Q: A lone tryptophan sits in a loop beside the strands that form this site on the single-stranded DNA-binding protein from Clostridiaceae. The binder is a three-helix minibinder of 80 residues.

Target: MNKVLLIGRLTKDCELKHVGEEGNPLLIFTLAVQRPFVNNNGEREADFVPVVYWRKSAETIAPYLTKGKLISISGRINIRSYNNSNGDRRYITQVVAEEIQFIDYAKAKDEAN

Starting binder: QTRYERDAEFADLYTDAFTLMFFLDDYPQYLAPGNLARYQKVAVRALEVAEQKDVDGFEEAARNLSIAFKEFLEEVRENQ

A model of the two together, with the target as the first chain:
Amino acid sequence: MNKVLLIGRLTKDCELKHVGEEGNPLLIFTLAVQRPFVNNNGEREADFVPVVYWRKSAETIAPYLTKGKLISISGRINIRSYNNSNGDRRYITQVVAEEIQFIDYAKAKDEAN
Amino acid sequence: QTRYERDAEFADLYTDAFTLMFFLDDYPQYLAPGNLARYQKVAVRALEVAEQKDVDGFEEAARNLSIAFKEFLEEVRENQ
């Protein structure tokens, strides 16, 4: 079983890309997932998660995927490797999103968050 | 520019570079061999810049990656 569930905010407006002769829609974005603790400096850091969404609905939802938007995603981890310029093998981790849900932000903006 | 904003920019560079690397693994049959190697080199450089948070290398790596990604998408479309 390979399943990942994340809640976070987009780091920037998402760009819709099209791949192949048929122009299959693709969303590529980074999700900022806030850590559940405050560090020694009183700051709440985020984990930045690379995400790809490769479904036909990508075209429909793209206009709503704007900087700071709070979403949930379900998907799977995809791991690839490459060799860097020094010849060291590096592993890179991406989330392949299967479902994206918008989360209502029902409260007034909290400038501290 | 805050630390969060700078880290997000490097993370965005990393996301784009990783995604290009992912596609190069999946679509090599549509690329001229010299272009495949060139795209790989650009993506690897961008990954290194992002991992090292190399402020001085960021602008050039991001520009080169954007150009390479656009060229890759066009090449796949033309040859698929």

What is the evidence for comparing its variants?

A: Every structure and outcome here is computed by structure prediction, with no measurement of binding behind it. Each trial changes the current lead, initially the starting binder, and is compared with it.

Q: What does F22N, in helix 1, do?

A: Predicted affinity rises. The phenylalanine rests against target R80; asparagine keeps that contact and adds a hydrogen bond to it, while the backbone of binder A11 gains one to target T30. An amide may suit the arginine better than a ring that touches little else. F22N is carried forward.

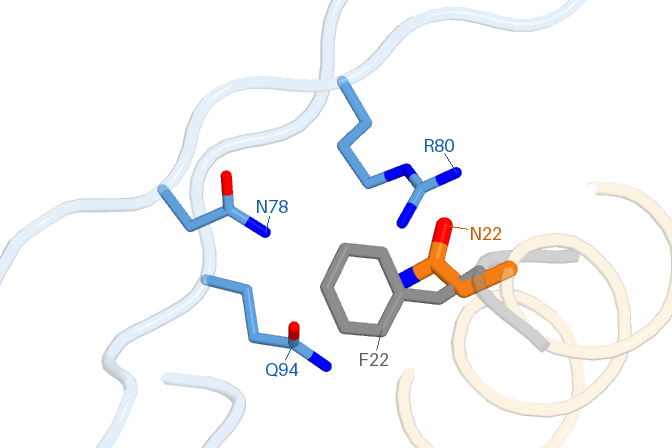
F22N beside target N78, R80 and Q94, with the old side chain gray, the new one orange and target residues blue. Each close-up shows one of several predicted models, with close polar atoms joined by dashes; only those that persist from model to model count as bonds in the text.

Q: And M21E+Y27A, in the same helix?

A: The prediction is about level, so the current lead stays. Glutamate lies against target Y82, which methionine only grazes, and binder position 27 has no stable partner in either form. Binder N22 gains a backbone hydrogen bond to target R80 as binder T19 loses its bond to target Q94, perhaps an even trade.

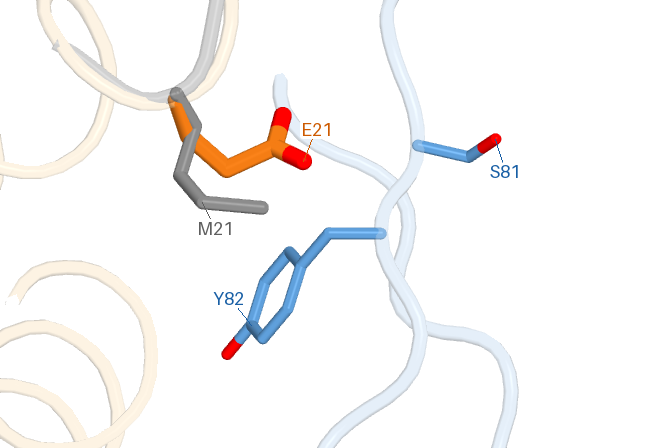
M21E with target S81 and Y82.

Q: How does T19Y+R77S fare, in helices 1 and 3?

A: It underperforms in silico. Tyrosine keeps threonine's contacts with target I28 and Q94 and reaches V51 and V52, hydrogen-bonding to the latter's backbone. Serine gives up arginine's contact with target G20. Either change could be responsible, and the added contacts do not ensure a better design.

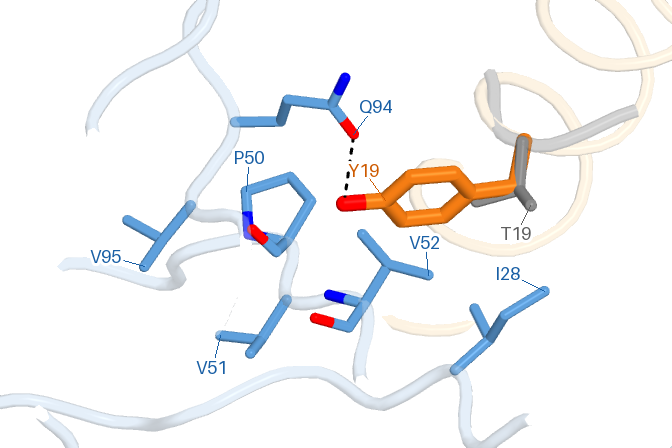
T19Y among target I28, V51, V52 and Q94.

Q: What about E51Y+V76S, in helices 2 and 3?

A: Predicted affinity holds about steady. Tyrosine leans on target R90 but forfeits glutamate's salt bridge to it and hydrogen bond to target Y82. Binder E48 also loses its bonds to target S85. Serine, where valine hardly reaches the target, hydrogen-bonds to the backbone of target G20 and E21, possibly compensating. Neither change is kept.

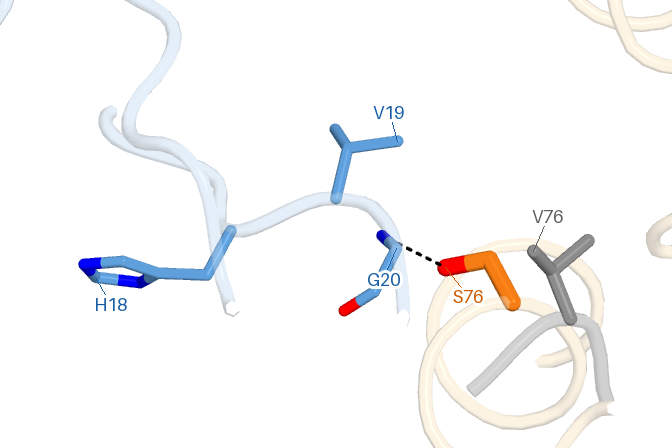
V76S near target H18, V19 and G20.

Q: What comes of Y14F+L47Y, in helices 1 and 2?

A: The pair roughly ties with the current lead and is set aside. Phenylalanine covers target P50 and I92 as tyrosine does, suggesting that the ring supplies those contacts. The new tyrosine at binder position 47 retains leucine's contact with target Y82 and adds I92, but binder E51 loses its hydrogen bond to target Y82.

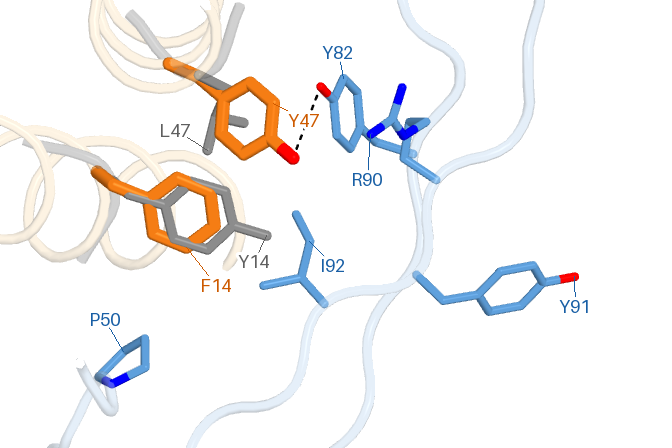
Y14F+L47Y with target P50, Y82 and I92.

Q: And T15L+L47I, in those same helices?

A: The modelled interface deteriorates sharply. In the current lead, binder T15 nestles against target F29 and P50 and hydrogen-bonds to T30, while binder L47 meets target Y82. The variant cannot be placed reliably on the target, so there are no new contacts to explain the drop.

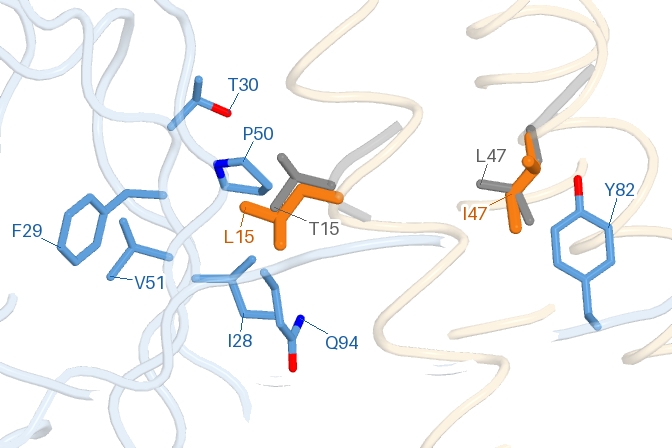
T15L+L47I with target F29, T30, P50 and Y82.

Q: What happens with T15L+E51D?

A: It comes out far behind in the prediction. Leucine touches target I28, F29 and P50 but has no hydroxyl to bond with T30. The shorter aspartate loses the salt bridge to target R90 and the hydrogen bond to Y82. Binder A11, T19 and D26 lose polar links too. Two steep falls share T15L, making it the likely cause, though it is never tested alone.

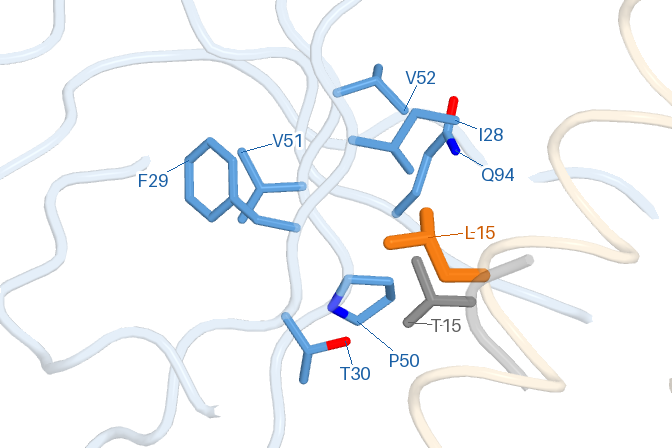
T15L among target I28, F29, T30 and P50.

Q: What does I67R do in helix 3?

A: It makes no appreciable difference in silico and is not retained. Neither isoleucine nor arginine holds a contact with the target, which probably explains why so different a side chain is tolerated.

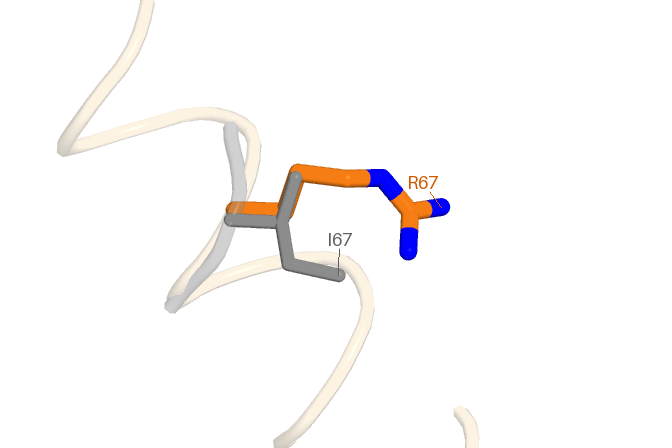
I67R, with no target residue near enough to be drawn.

Q: How about R3Y+D26L, at opposite ends of helix 1?

A: This is expected to hurt badly. Binder R3 only skims target E43 and E45, and tyrosine finds no lasting partner. Leucine exchanges aspartate's salt bridge with target R80 for contact with the target's tryptophan, W54. Losing the charge pair is a plausible cause, but the trial does not separate the two changes.

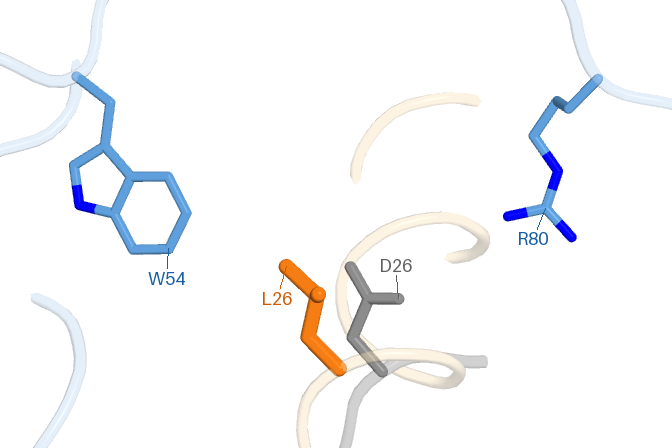
D26L with target W54 and R80.

Q: And F18W, in helix 1?

A: Predicted affinity is essentially unchanged. Tryptophan lies against target R80, I92 and Q94, just as phenylalanine does. The larger ring finds no new partner, and the current lead stands.

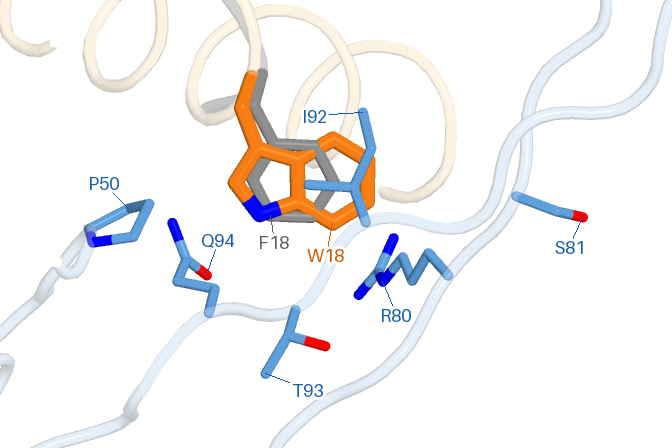
F18W beside target R80, I92 and Q94.

Q: What follows from T15K+F69Y, in helices 1 and 3?

A: Predicted affinity falls. Lysine forms a salt bridge with target E15 but loses threonine's hydrogen bond to target T30. Tyrosine keeps phenylalanine's contact with target K17 and drops I28. As with T15L+E51D, binder A11 and T19 lose hydrogen bonds, hinting that longer side chains at position 15 disturb how the helix sits. F69Y may also contribute.

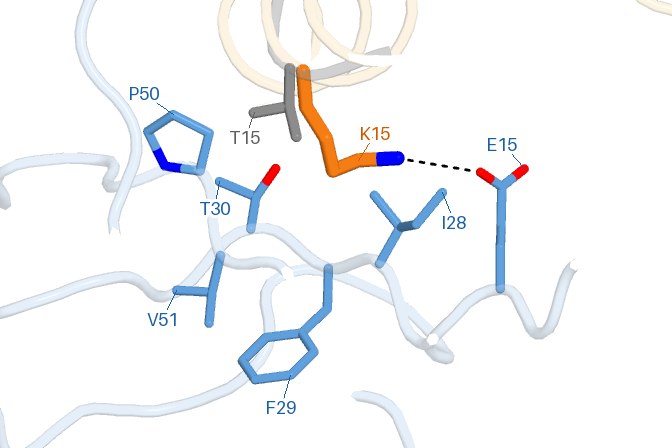
T15K among target E15, I28, F29, T30 and P50.

Q: What about D7L, early in helix 1?

A: The modelled interface is about as good as before, and the change is not adopted. Both side chains rest on target F48. Leucine might seem the more natural neighbor for an aromatic ring, but it brings no evident advantage.

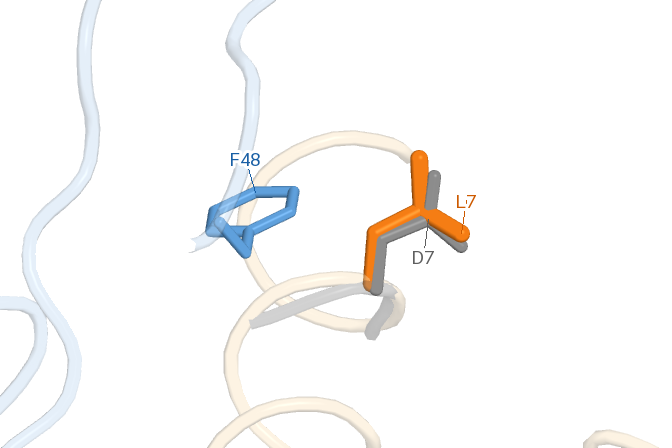
D7L next to target F48.

Q: How does N22F+L47V do?

A: It outperforms the current lead in silico, and both changes are carried forward. The restored phenylalanine gives up asparagine's hydrogen bond but now spreads across target N78, I79, R80, I92, T93 and Q94. Valine draws back from target Y82, while binder M21 settles against target Y82 and I92.

In the starting binder, the same ring meets only target R80 and ranks below asparagine. Perhaps the smaller valine lets it sit differently, so that its value depends on its surroundings.

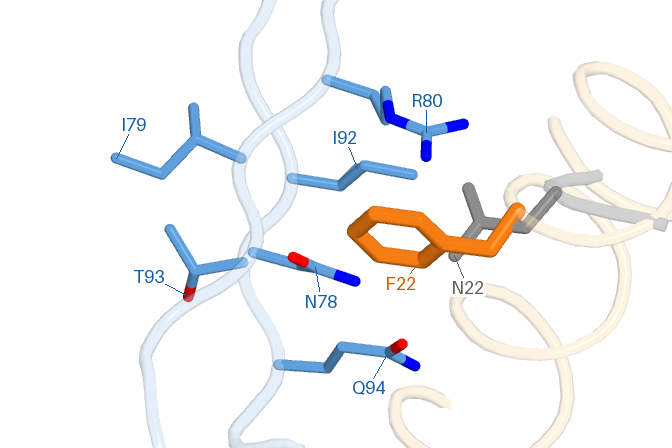
N22F among target N78, I79, R80, I92, T93 and Q94.

Q: And F18G?

A: The modelled interface improves, making this the current lead. Phenylalanine here touches target P50 and I92, whereas glycine scarcely reaches I92. However, binder Y14, a helical turn away, gains contact with both and hydrogen-bonds to the backbone of target T93, although binder M21 loses target I92. Glycine usually destabilizes a helix, but the room it leaves may let Y14 fit more closely.

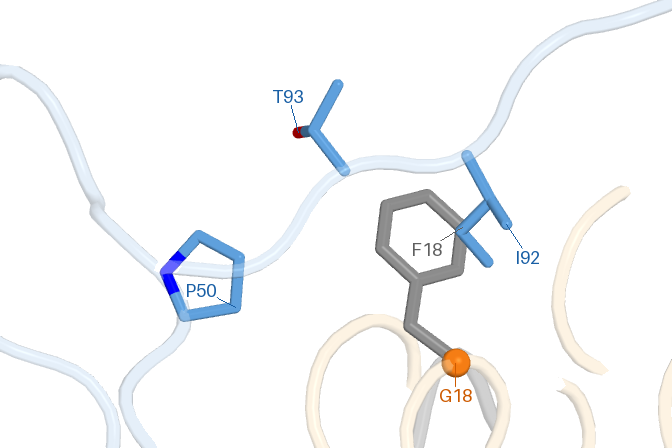
F18G with target P50, I92 and T93.

Q: What does E48D do in helix 2?

A: It comes out about even in the prediction and is not kept. Glutamate hydrogen-bonds to the side chain and backbone of target S85. The shorter aspartate loses those bonds and merely brushes target Y82, N84 and S85.

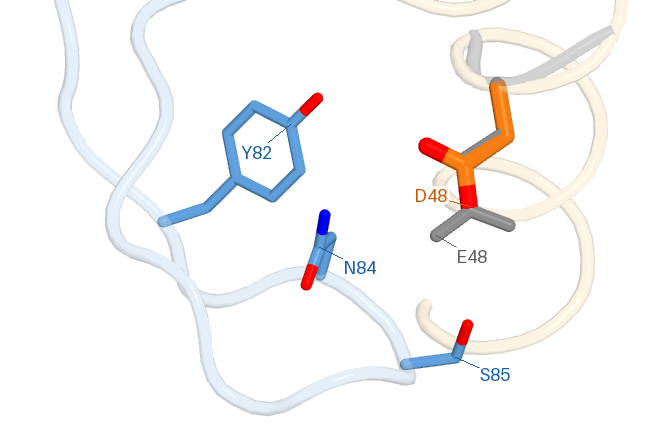
E48D near target Y82, N84 and S85.

Q: And E48R, reversing the charge there?

A: Predicted affinity hardly moves, so glutamate stays. Arginine also loses the bonds to target S85, and binder V44 parts from target N84. With both replacements tolerated, those bonds to a loop probably contribute little.

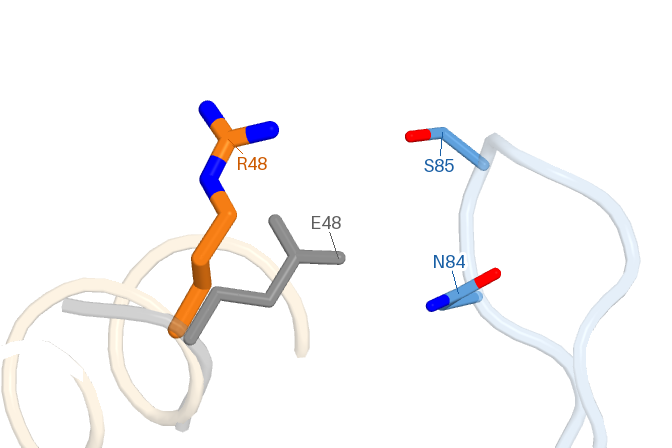
E48R near target N84 and S85.

Q: Which design ranks highest overall?

A: The one carrying F18G+L47V, with position 22 back at its starting phenylalanine. It comes out far ahead of the start in the prediction, and its interface is modelled with confidence.

Its sequence: QTRYERDAEFADLYTDAGTLMFFLDDYPQYLAPGNLARYQKVAVRAVEVAEQKDVDGFEEAARNLSIAFKEFLEEVRENQ

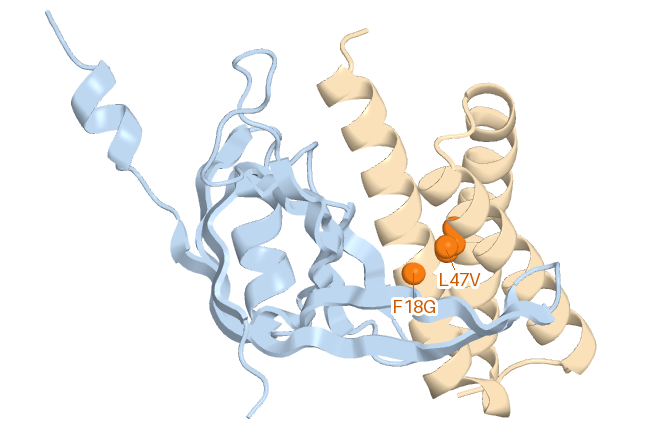
The whole final complex, with the target pale blue, the binder pale orange and side chains that differ from the start as orange spheres.

Q: What does this target want from a binder?

A: The predictions favor a helix lying closely along the target's strands. Binder Y4, D7, A8 and A11 gather around target F48, while binder D12 and T15 hydrogen-bond to target T30. Position 15 appears to need a small side chain with a hydroxyl.

Further along, they favor an aromatic ring at binder position 14 over target P50 and I92, with glycine at 18. Phenylalanine at 22, accompanied by valine at 47, covers the strands around target R80 and I92. Acidic side chains complete the surface: binder D25 and D26 pair with target R80, and binder E51 with target R90. Binder positions 7, 48 and 67 tolerate the replacements tried.

The predictions argue against leucine or lysine at binder position 15 and, more tentatively, against a bulky ring at 19 or losing the acid at 26, all judged from paired changes. They favor side chains that leave their neighbors room to fit over bulk that simply touches more of the target.